An acidic patch, exposed greasy side chains and the polar backbone of a strand all lie close together at this site, and a binder has to accommodate each kind of chemistry. The target is an Asp23/Gls24 family envelope stress response protein from Nocardia, and the binder is a nanobody. Every structure and binding effect described here is computed, not measured.

Target sequence: MTSTVTDIASATAESAFEPPRLRTVDDVTVAALAVAAAREITGVMADAMAFARIRGNSVDLTVQLPIRYPMPVWQVAAVCRRHITERVRQRAGLAVRKMDIEVTALTVTPAARGRR

Starting nanobody: QVQLVESGGGSVQAGGSLRLSCAASGNFELLNNLGWFRQAPGKEREGVAALRRSRGKTYYADSVKGRFTVSLDNAKNTVYLQMNSLKPEDTALYYCAAGSSDTFSPDIDEDDYRYWGQGTQVTVSA

Predicted structure:
Amino acid sequence: MTSTVTDIASATAESAFEPPRLRTVDDVTVAALAVAAAREITGVMADAMAFARIRGNSVDLTVQLPIRYPMPVWQVAAVCRRHITERVRQRAGLAVRKMDIEVTALTVTPAARGRR
Amino acid sequence: QVQLVESGGGSVQAGGSLRLSCAASGNFELLNNLGWFRQAPGKEREGVAALRRSRGKTYYADSVKGRFTVSLDNAKNTVYLQMNSLKPEDTALYYCAAGSSDTFSPDIDEDDYRYWGQGTQVTVSA
Repeated sequence: MTSTVTDIASATAESAFEPPRLRTVDDVTVAALAVAAAREITGVMADAMAFARIRGNSVDLTVQLPIRYPMPVWQVAAVCRRHITERVRQRAGLAVRKMDIEVTALTVTPAARGRR
Repeated sequence: QVQLVESGGGSVQAGGSLRLSCAASGNFELLNNLGWFRQAPGKEREGVAALRRSRGKTYYADSVKGRFTVSLDNAKNTVYLQMNSLKPEDTALYYCAAGSSDTFSPDIDEDDYRYWGQGTQVTVSA
């Protein structure tokens, strides 16, 4: 089961001291930061993925968030949203304008592996 | 830090076929939008074909539907454009383009592509 959660409101202000910035910031670098941040959260599976569109000083993200059974999907997604937003601000200096999270639903029986 | 290098352009008679290749360096799996644009002399650059990895979908300009096929080979970090039944009006400089953005629109919009190749010339003679 896949769910999409859209968050239009995002924090744009730097809430702490000036975070370190990457020397070059492009869309695949931001996507990589988002994937790494998502994978740090307990319950997020290794095949998490993200895509980014940079818009000046902000970024739109799509995050594909596979969450392991029996984790609380809504809580994990909320933690991921906050964590990814902070990581992108800290490392890329970008405010997340929009983050669409597609949650892969937990299953009682794992999807068949080894099918091609 | 993505680099795109096209190859496969050249001259061909009308009705012929060509296959363009676009080798990508770095972060290929994070490139969601992979596509081809073309620009004929005196015309605006137009989207030709696109593949959106996250959606598993391909998109084509009406002028090339049924004749052109976009595909990718993840093991080779390469995007292809197979061009069949070529016409003189297909003559153009063809650009490989890529980006990370995600969109549901069937439009092949240049703003979704951050990385661009140098272009490869395709010339179709009558």

Residues are numbered sequentially along each chain, not by an antibody scheme. On the target, a loop bearing Val25 and Asp26 runs into a helix with Asp27, Val28, Ala31 and Ala32, while strands supply Met49, Phe51, Ala52, Arg53, Thr62 and Glu102. The nanobody meets them mainly through its loops CDR1, CDR2 and CDR3. Each mutant is made from, and compared with, the current lead, initially the starting nanobody.

If we make Arg114Tyr in CDR3, do we lose predicted affinity? Yes, it falls sharply. The binder's arginine hydrogen-bonds to the backbone of target Val25 and lies against Asp26 and Asp27. With tyrosine, no reliable binding arrangement emerges. A flexible, positive side chain probably suits this acidic patch better than a neutral ring.

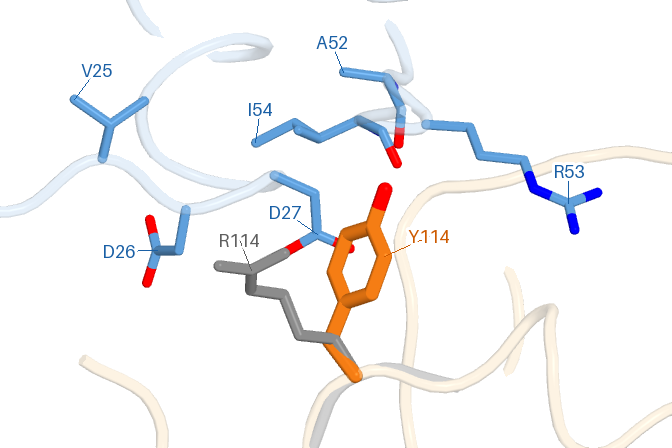
Arg114Tyr is overlaid on the earlier pose near target Val25, Asp26 and Asp27, with the old side chain gray, the new orange and target residues blue. Only one of the repeated predictions is pictured each time, with dashes for its possible hydrogen bonds; the discussion ignores those that don't recur across predictions.

Claim: the Arg114Val mutant is a better predicted binder than the current lead. Agree or disagree? Disagree; it is expected to bind far worse, and its placement is uncertain. Valine is short and uncharged, and its side chain cannot replace arginine's hydrogen bond to target Val25, which may explain the loss.

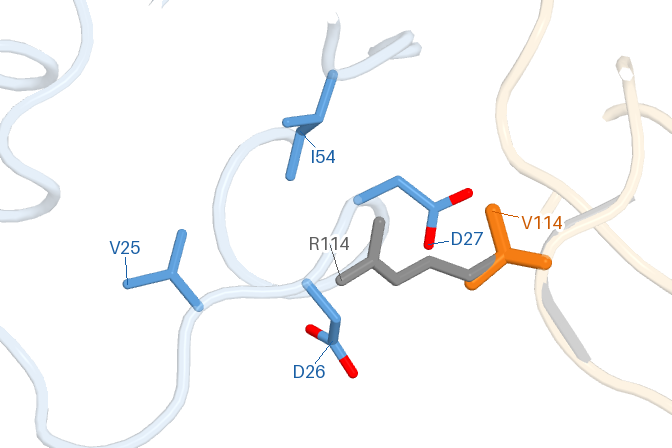
Arg114Val is overlaid on the earlier pose beside target Val25, Asp26 and Asp27.

True or false: Ser101Asn in CDR3 weakens predicted binding. False, the modelled binding strengthens, and this mutant becomes the current lead. Like serine, asparagine pairs backbone to backbone with target Ala52 and rests against target Arg53, so its own contacts do not explain the gain. Elsewhere, binder Leu30 reaches target Ala31, the backbone of binder Asp111 bonds to target Arg53, and binder Arg114 trades its packing on the acidic pair for a salt bridge to target Asp27. These adjustments may outweigh a lost bond from the backbone of binder Ser100 to that same aspartate.

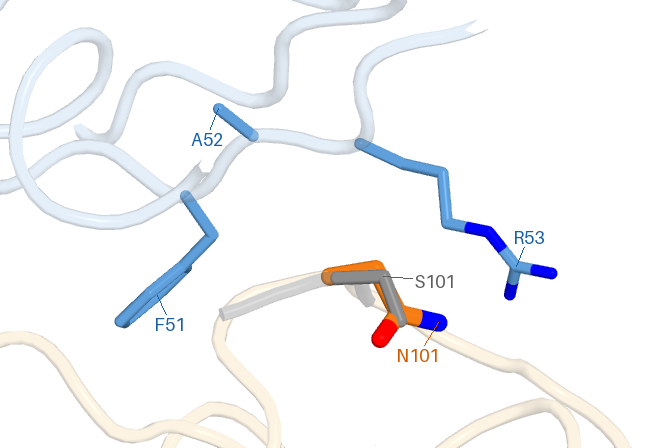
Ser101Asn is shown with target Phe51, Ala52 and Arg53.

How does Tyr115Leu in CDR3 alter recognition of the target? Predicted recognition worsens greatly. In the current lead, the tyrosine hydrogen-bonds to target Asp26 and the backbone of Val28, and also presses against that valine. The mutant finds no dependable fit. Leucine is greasy but has no hydroxyl, which suggests that hydrophobicity alone is insufficient here.

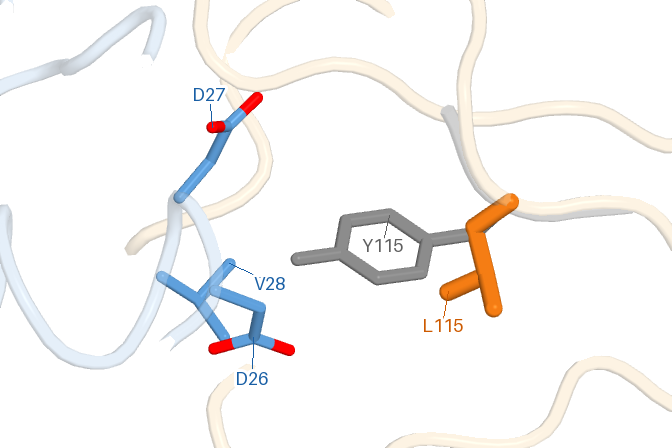
Tyr115Leu is superimposed on the earlier pose by target Asp26, Asp27 and Val28.

Is computed binding increased, decreased or unchanged by Ser100Asp in CDR3? Decreased, by a large margin. The serine hydroxyl bonds to the backbone of target Ala52, whereas the aspartate mutant cannot be placed with confidence. A negative charge near target Asp27 could be unwelcome, as could the extra bulk or the loss of the hydroxyl.

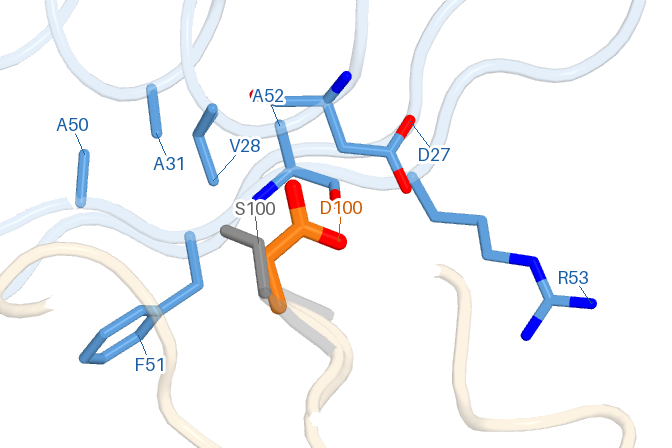
Ser100Asp is overlaid on the earlier pose among target Asp27, Phe51 and Ala52.

Is the Glu29Asn/Asn32Thr/Ser100Tyr/Tyr115Arg mutant predicted to bind more strongly? No, it is predicted to bind far more weakly, with no trustworthy pose. In the current lead's CDR1, Glu29 grazes target Met49 and Phe51, and Asn32 lies on Phe51. The CDR3 changes replace the hydroxyl-bearing side chains that bond to target Ala52 and Asp26. With four changes together, none can be singled out.

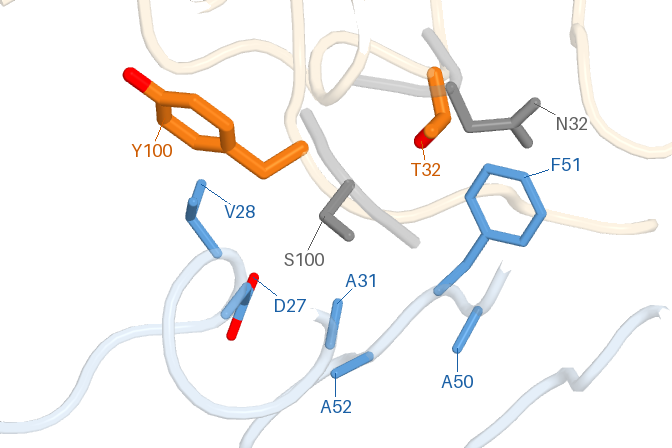
Ser100Tyr and Asn32Thr are shown with target Asp27, Val28, Phe51 and Ala52.

If we make Ser100Met, do we lose predicted affinity? Yes, a great deal. Methionine's side chain cannot reproduce serine's bond to the backbone of target Ala52, and the modelled complex becomes uncertain. Since methionine is neutral, charge repulsion cannot be the whole story at this position.

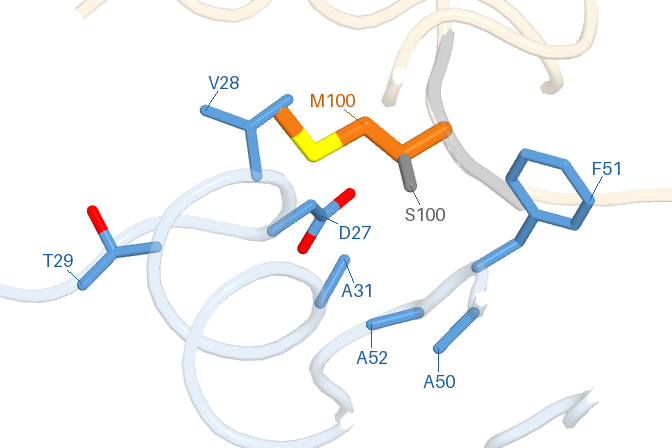
Ser100Met is laid onto the earlier pose near target Asp27, Ala31 and Ala52.

Claim: Tyr115Gln improves on the current lead's computed binding. Agree or disagree? Disagree; it is predicted to bind far worse and has no well-defined position on the target. Glutamine can form hydrogen bonds, but lacks the ring that covers target Val28. Together with the leucine result, this suggests that tyrosine's shape and polar tip both matter.

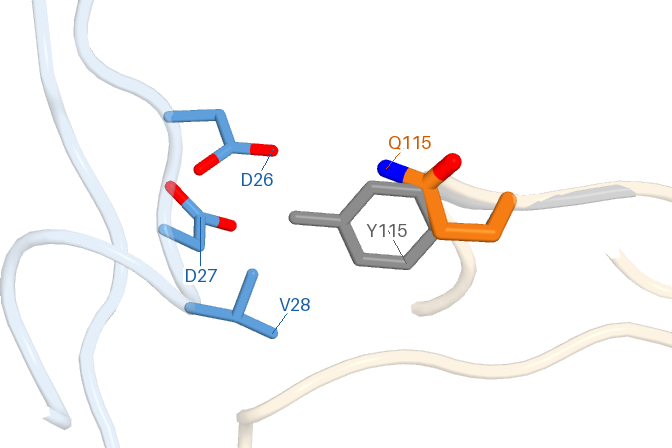
Tyr115Gln is overlaid on the earlier pose beside target Asp26, Asp27 and Val28.

True or false: Glu29Leu in CDR1 makes the nanobody a weaker predicted binder. True, much weaker, and no reliable complex results. The glutamate only brushes target Met49 and Phe51, and leucine might seem a natural partner for those greasy residues. The contacts do not explain this result.

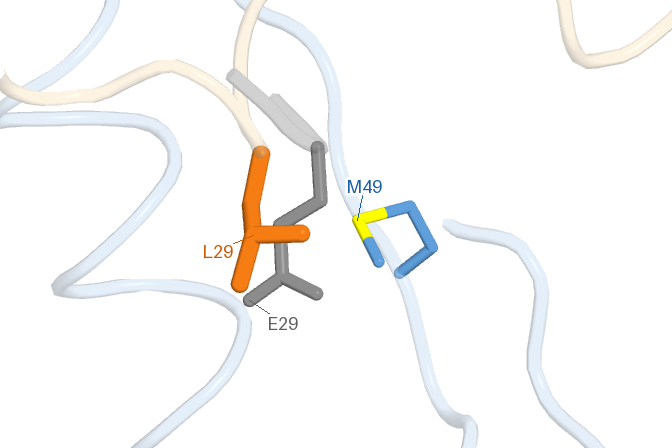
Glu29Leu is superimposed on the earlier pose next to target Met49.

How does Ser100Gln alter recognition? Modelled recognition becomes far worse. The hydroxyl that bonds to the backbone of target Ala52 is gone, and the mutant settles into no convincing arrangement. Glutamine is polar too, but longer, so this position probably needs its hydrogen-bonding group on a very short side chain.

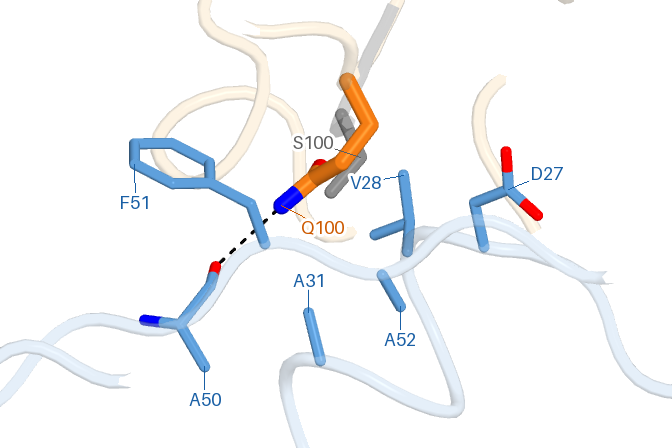
Ser100Gln is shown with target Asp27, Val28, Phe51 and Ala52.

Is predicted binding increased, decreased or unchanged by Asp111His in CDR3? Greatly decreased, leaving the pose in doubt. Binder Asp111 bonds to target Arg53 through its backbone, which histidine could in principle do too. The loss may instead reflect removing a negative charge near that arginine, or disturbing the loop's shape.

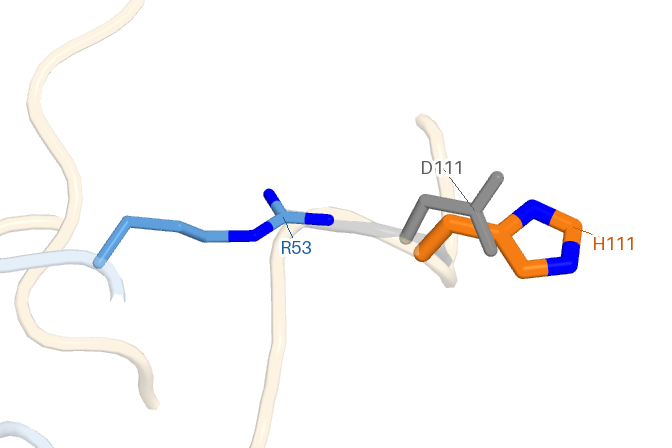
Asp111His is overlaid on the earlier pose beside target Arg53.

Is the CDR3 mutant Gly99Ser predicted to bind more strongly? Yes, its computed binding is stronger, and it becomes the current lead, with Ser101Asn retained. Glycine makes no steady contact with the target, and serine only skims target Asp27. Next door, binder Ser100 regains its backbone bond to Asp27 and nestles against target Ala52, while binder Asp102 gains a hydrogen bond to target Thr62. Binder Arg114 also no longer sits close to the like charge of target Arg53. The costs are the bonds from binder Asp111 to that arginine and from binder Tyr115 to the backbone of target Val28. Replacing a flexible glycine may help by shaping the loop for its neighbours.

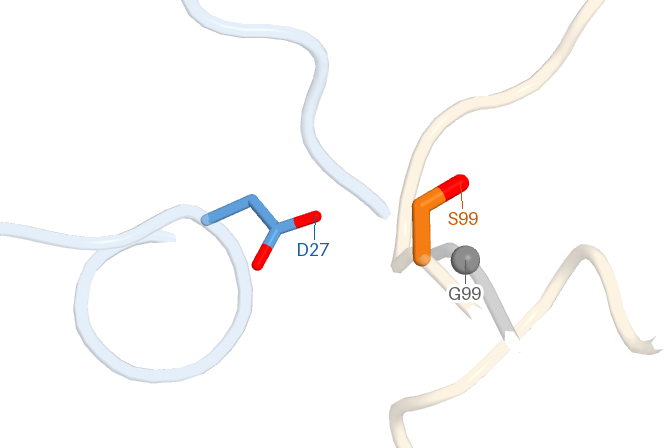
Gly99Ser is shown next to target Asp27.

If we make Asn32Met in CDR1, do we lose predicted affinity? Yes, it drops steeply. The asparagine lies against target Phe51, whereas the methionine mutant cannot be positioned reliably. Methionine often pairs well with aromatic rings, but here it may be too long, or the asparagine's amide may help to organise the binder's loops.

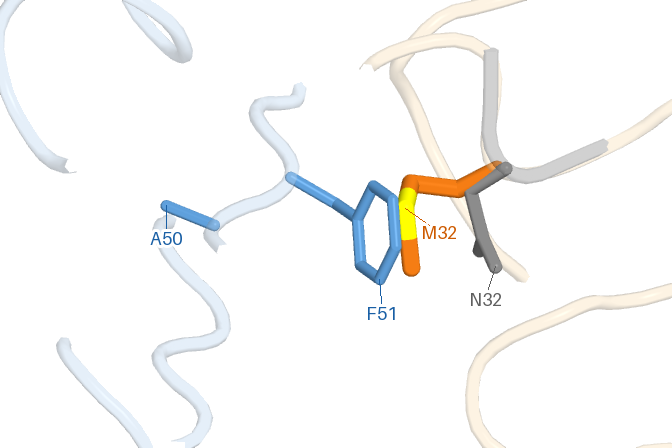
Asn32Met is laid onto the earlier pose by target Ala50 and Phe51.

Claim: Glu29Arg/Asp102Pro/Thr103Asp/Asp109Glu gives a better predicted binder than the current lead. Agree or disagree? Agree, it is expected to bind better, and all four changes are carried forward. In CDR1, Arg29 rests on target Met49 just as the glutamate does. In CDR3, Pro102 gives up the aspartate's contacts with target Thr62 and lies across target Phe51, Ala52 and Arg53. Binder Asp103 grazes that arginine where threonine has no steady contact, and position 109 has none before or after. Binder Ser100 also gains a backbone-to-backbone bond with target Ala52. Proline may hold the loop against the strand, but no mutant isolates it, so the gain belongs to the set.

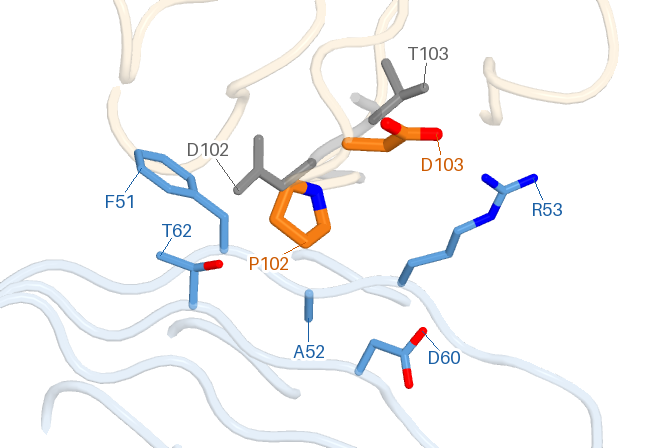
Asp102Pro and Thr103Asp are shown with target Phe51, Ala52, Arg53 and Thr62.

True or false: Asn101Trp weakens predicted binding. True, and by a wide margin. Tryptophan still leans on target Arg53 but loses asparagine's backbone pairing with target Ala52. Binder Ser100 loses its backbone bonds to target Asp27 and Ala52, and the binder's own Arg53, in CDR2, leaves target Phe51. A salt bridge from binder Arg114 to target Asp27 and a bond from binder Tyr115 to the backbone of target Val28 return, but do not compensate. The bulky ring probably pushes the loop out of alignment with the strand.

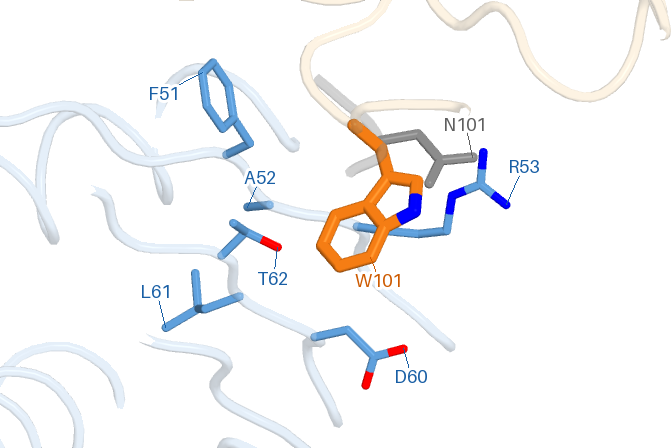
Asn101Trp is shown among target Ala52, Arg53, Asp60 and Thr62.

How does Arg114Lys alter recognition of the target? Predicted recognition worsens. In the current lead, the arginine lies against target Asp26, while lysine only brushes target Asp26 and Asp27. The loss is milder than with tyrosine or valine, although those changes are made in a different lead. Positive charge probably helps, with arginine's reach and broad tip adding something more.

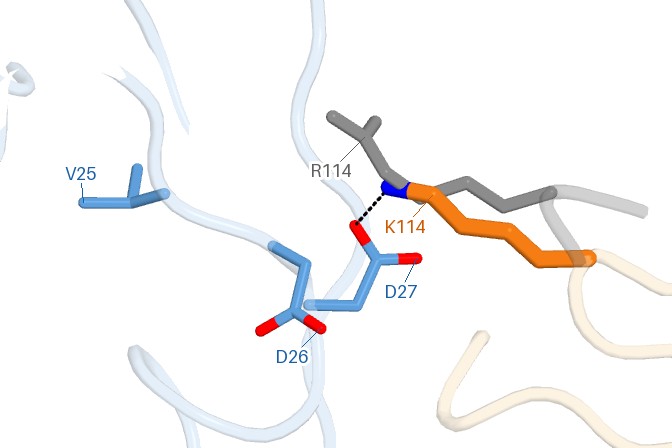
Arg114Lys is shown beside target Val25, Asp26 and Asp27.

Is computed binding increased, decreased or unchanged by Arg55His/Ser100Met/Asn101Glu/Arg114Asn? Severely decreased, with no dependable fit. In the current lead, CDR2's Arg55 only grazes target Glu102, but binder Ser100 and Asn101 pair with the backbone of target Ala52, and binder Arg114 meets target Asp26. Ser100Met alone is very damaging in an earlier lead and could suffice here, though the four effects cannot be separated.

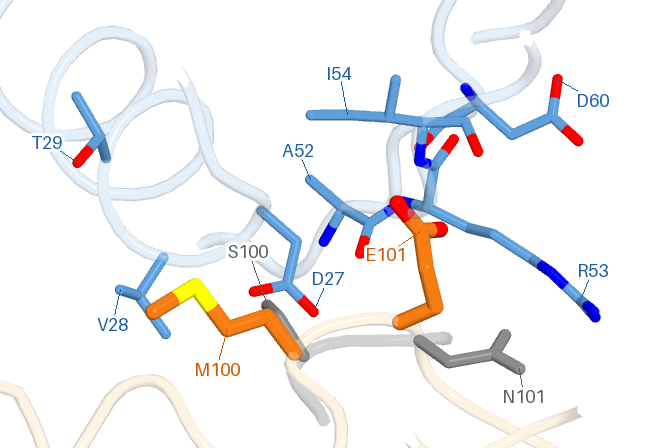
Ser100Met and Asn101Glu are overlaid on the earlier pose near target Asp27, Ala52 and Arg53.

Is the Ser100Lys mutant predicted to bind more strongly? No, it is expected to bind far more weakly. The serine fits against target Asp27 and Ala52, bonding to both through its backbone and to Ala52 through its hydroxyl as well. With lysine the placement is unreliable, even though its charge complements the aspartate. Acidic, neutral and basic replacements all fare badly and all are larger than serine, which suggests a tight space suited to a small hydroxyl side chain.

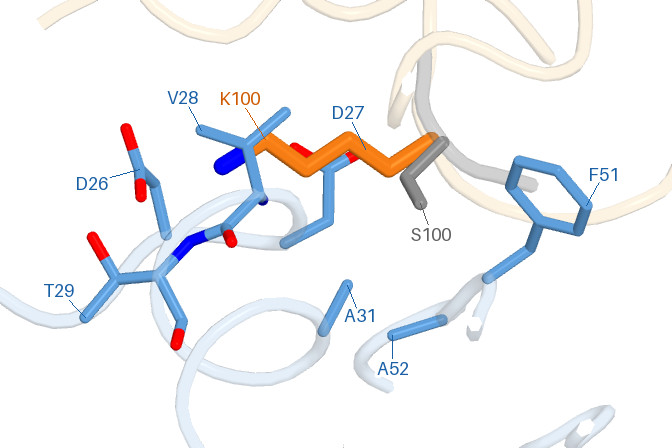
Ser100Lys is superimposed on the earlier pose among target Asp27, Val28 and Ala52.

The best design overall is Glu29Arg/Gly99Ser/Ser101Asn/Asp102Pro/Thr103Asp/Asp109Glu. It is predicted to bind far better than the starting nanobody, with a confidently modelled interface.

Final nanobody: QVQLVESGGGSVQAGGSLRLSCAASGNFRLLNNLGWFRQAPGKEREGVAALRRSRGKTYYADSVKGRFTVSLDNAKNTVYLQMNSLKPEDTALYYCAASSNPDFSPDIEEDDYRYWGQGTQVTVSA

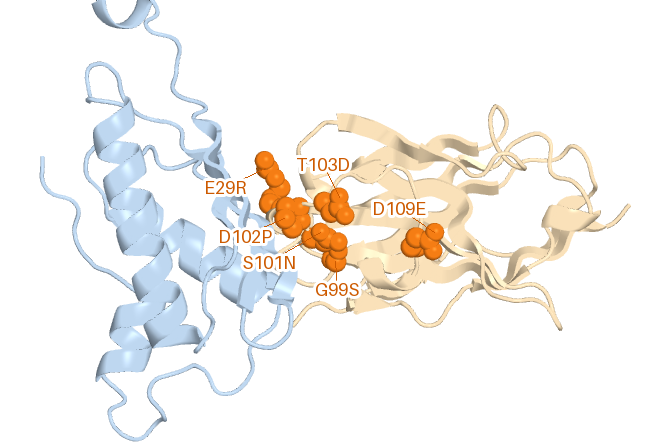
The whole final complex is shown with the target pale blue, the binder pale orange and the side chains that differ from the start as orange spheres.

The predictions favor a binder whose CDR3 pairs backbone to backbone with the target's strand at Ala52. That pairing is best served by a small serine at binder position 100 and asparagine at 101, flanked by Ser99 and by Pro102, the latter supported only as part of a combined change. At the target's acidic patch they favor binder Arg114, with Tyr115 bonding to the aspartates while covering target Val28. Opposite target Arg53, the best design keeps binder Asp111 and the salt-bridging Asp112. In CDR1, it keeps Leu30 on the target's helix, a compact Asn32 on target Phe51 and a long, charged residue at position 29 beside target Met49.

The predictions disfavor larger side chains at binder position 100, a bulky ring at 101, and each replacement tried for Asp111, Arg114 or Tyr115. They also disfavor leucine at 29 and methionine at 32, so a greasy neighbour on the target is not by itself a reason to make the binder greasier.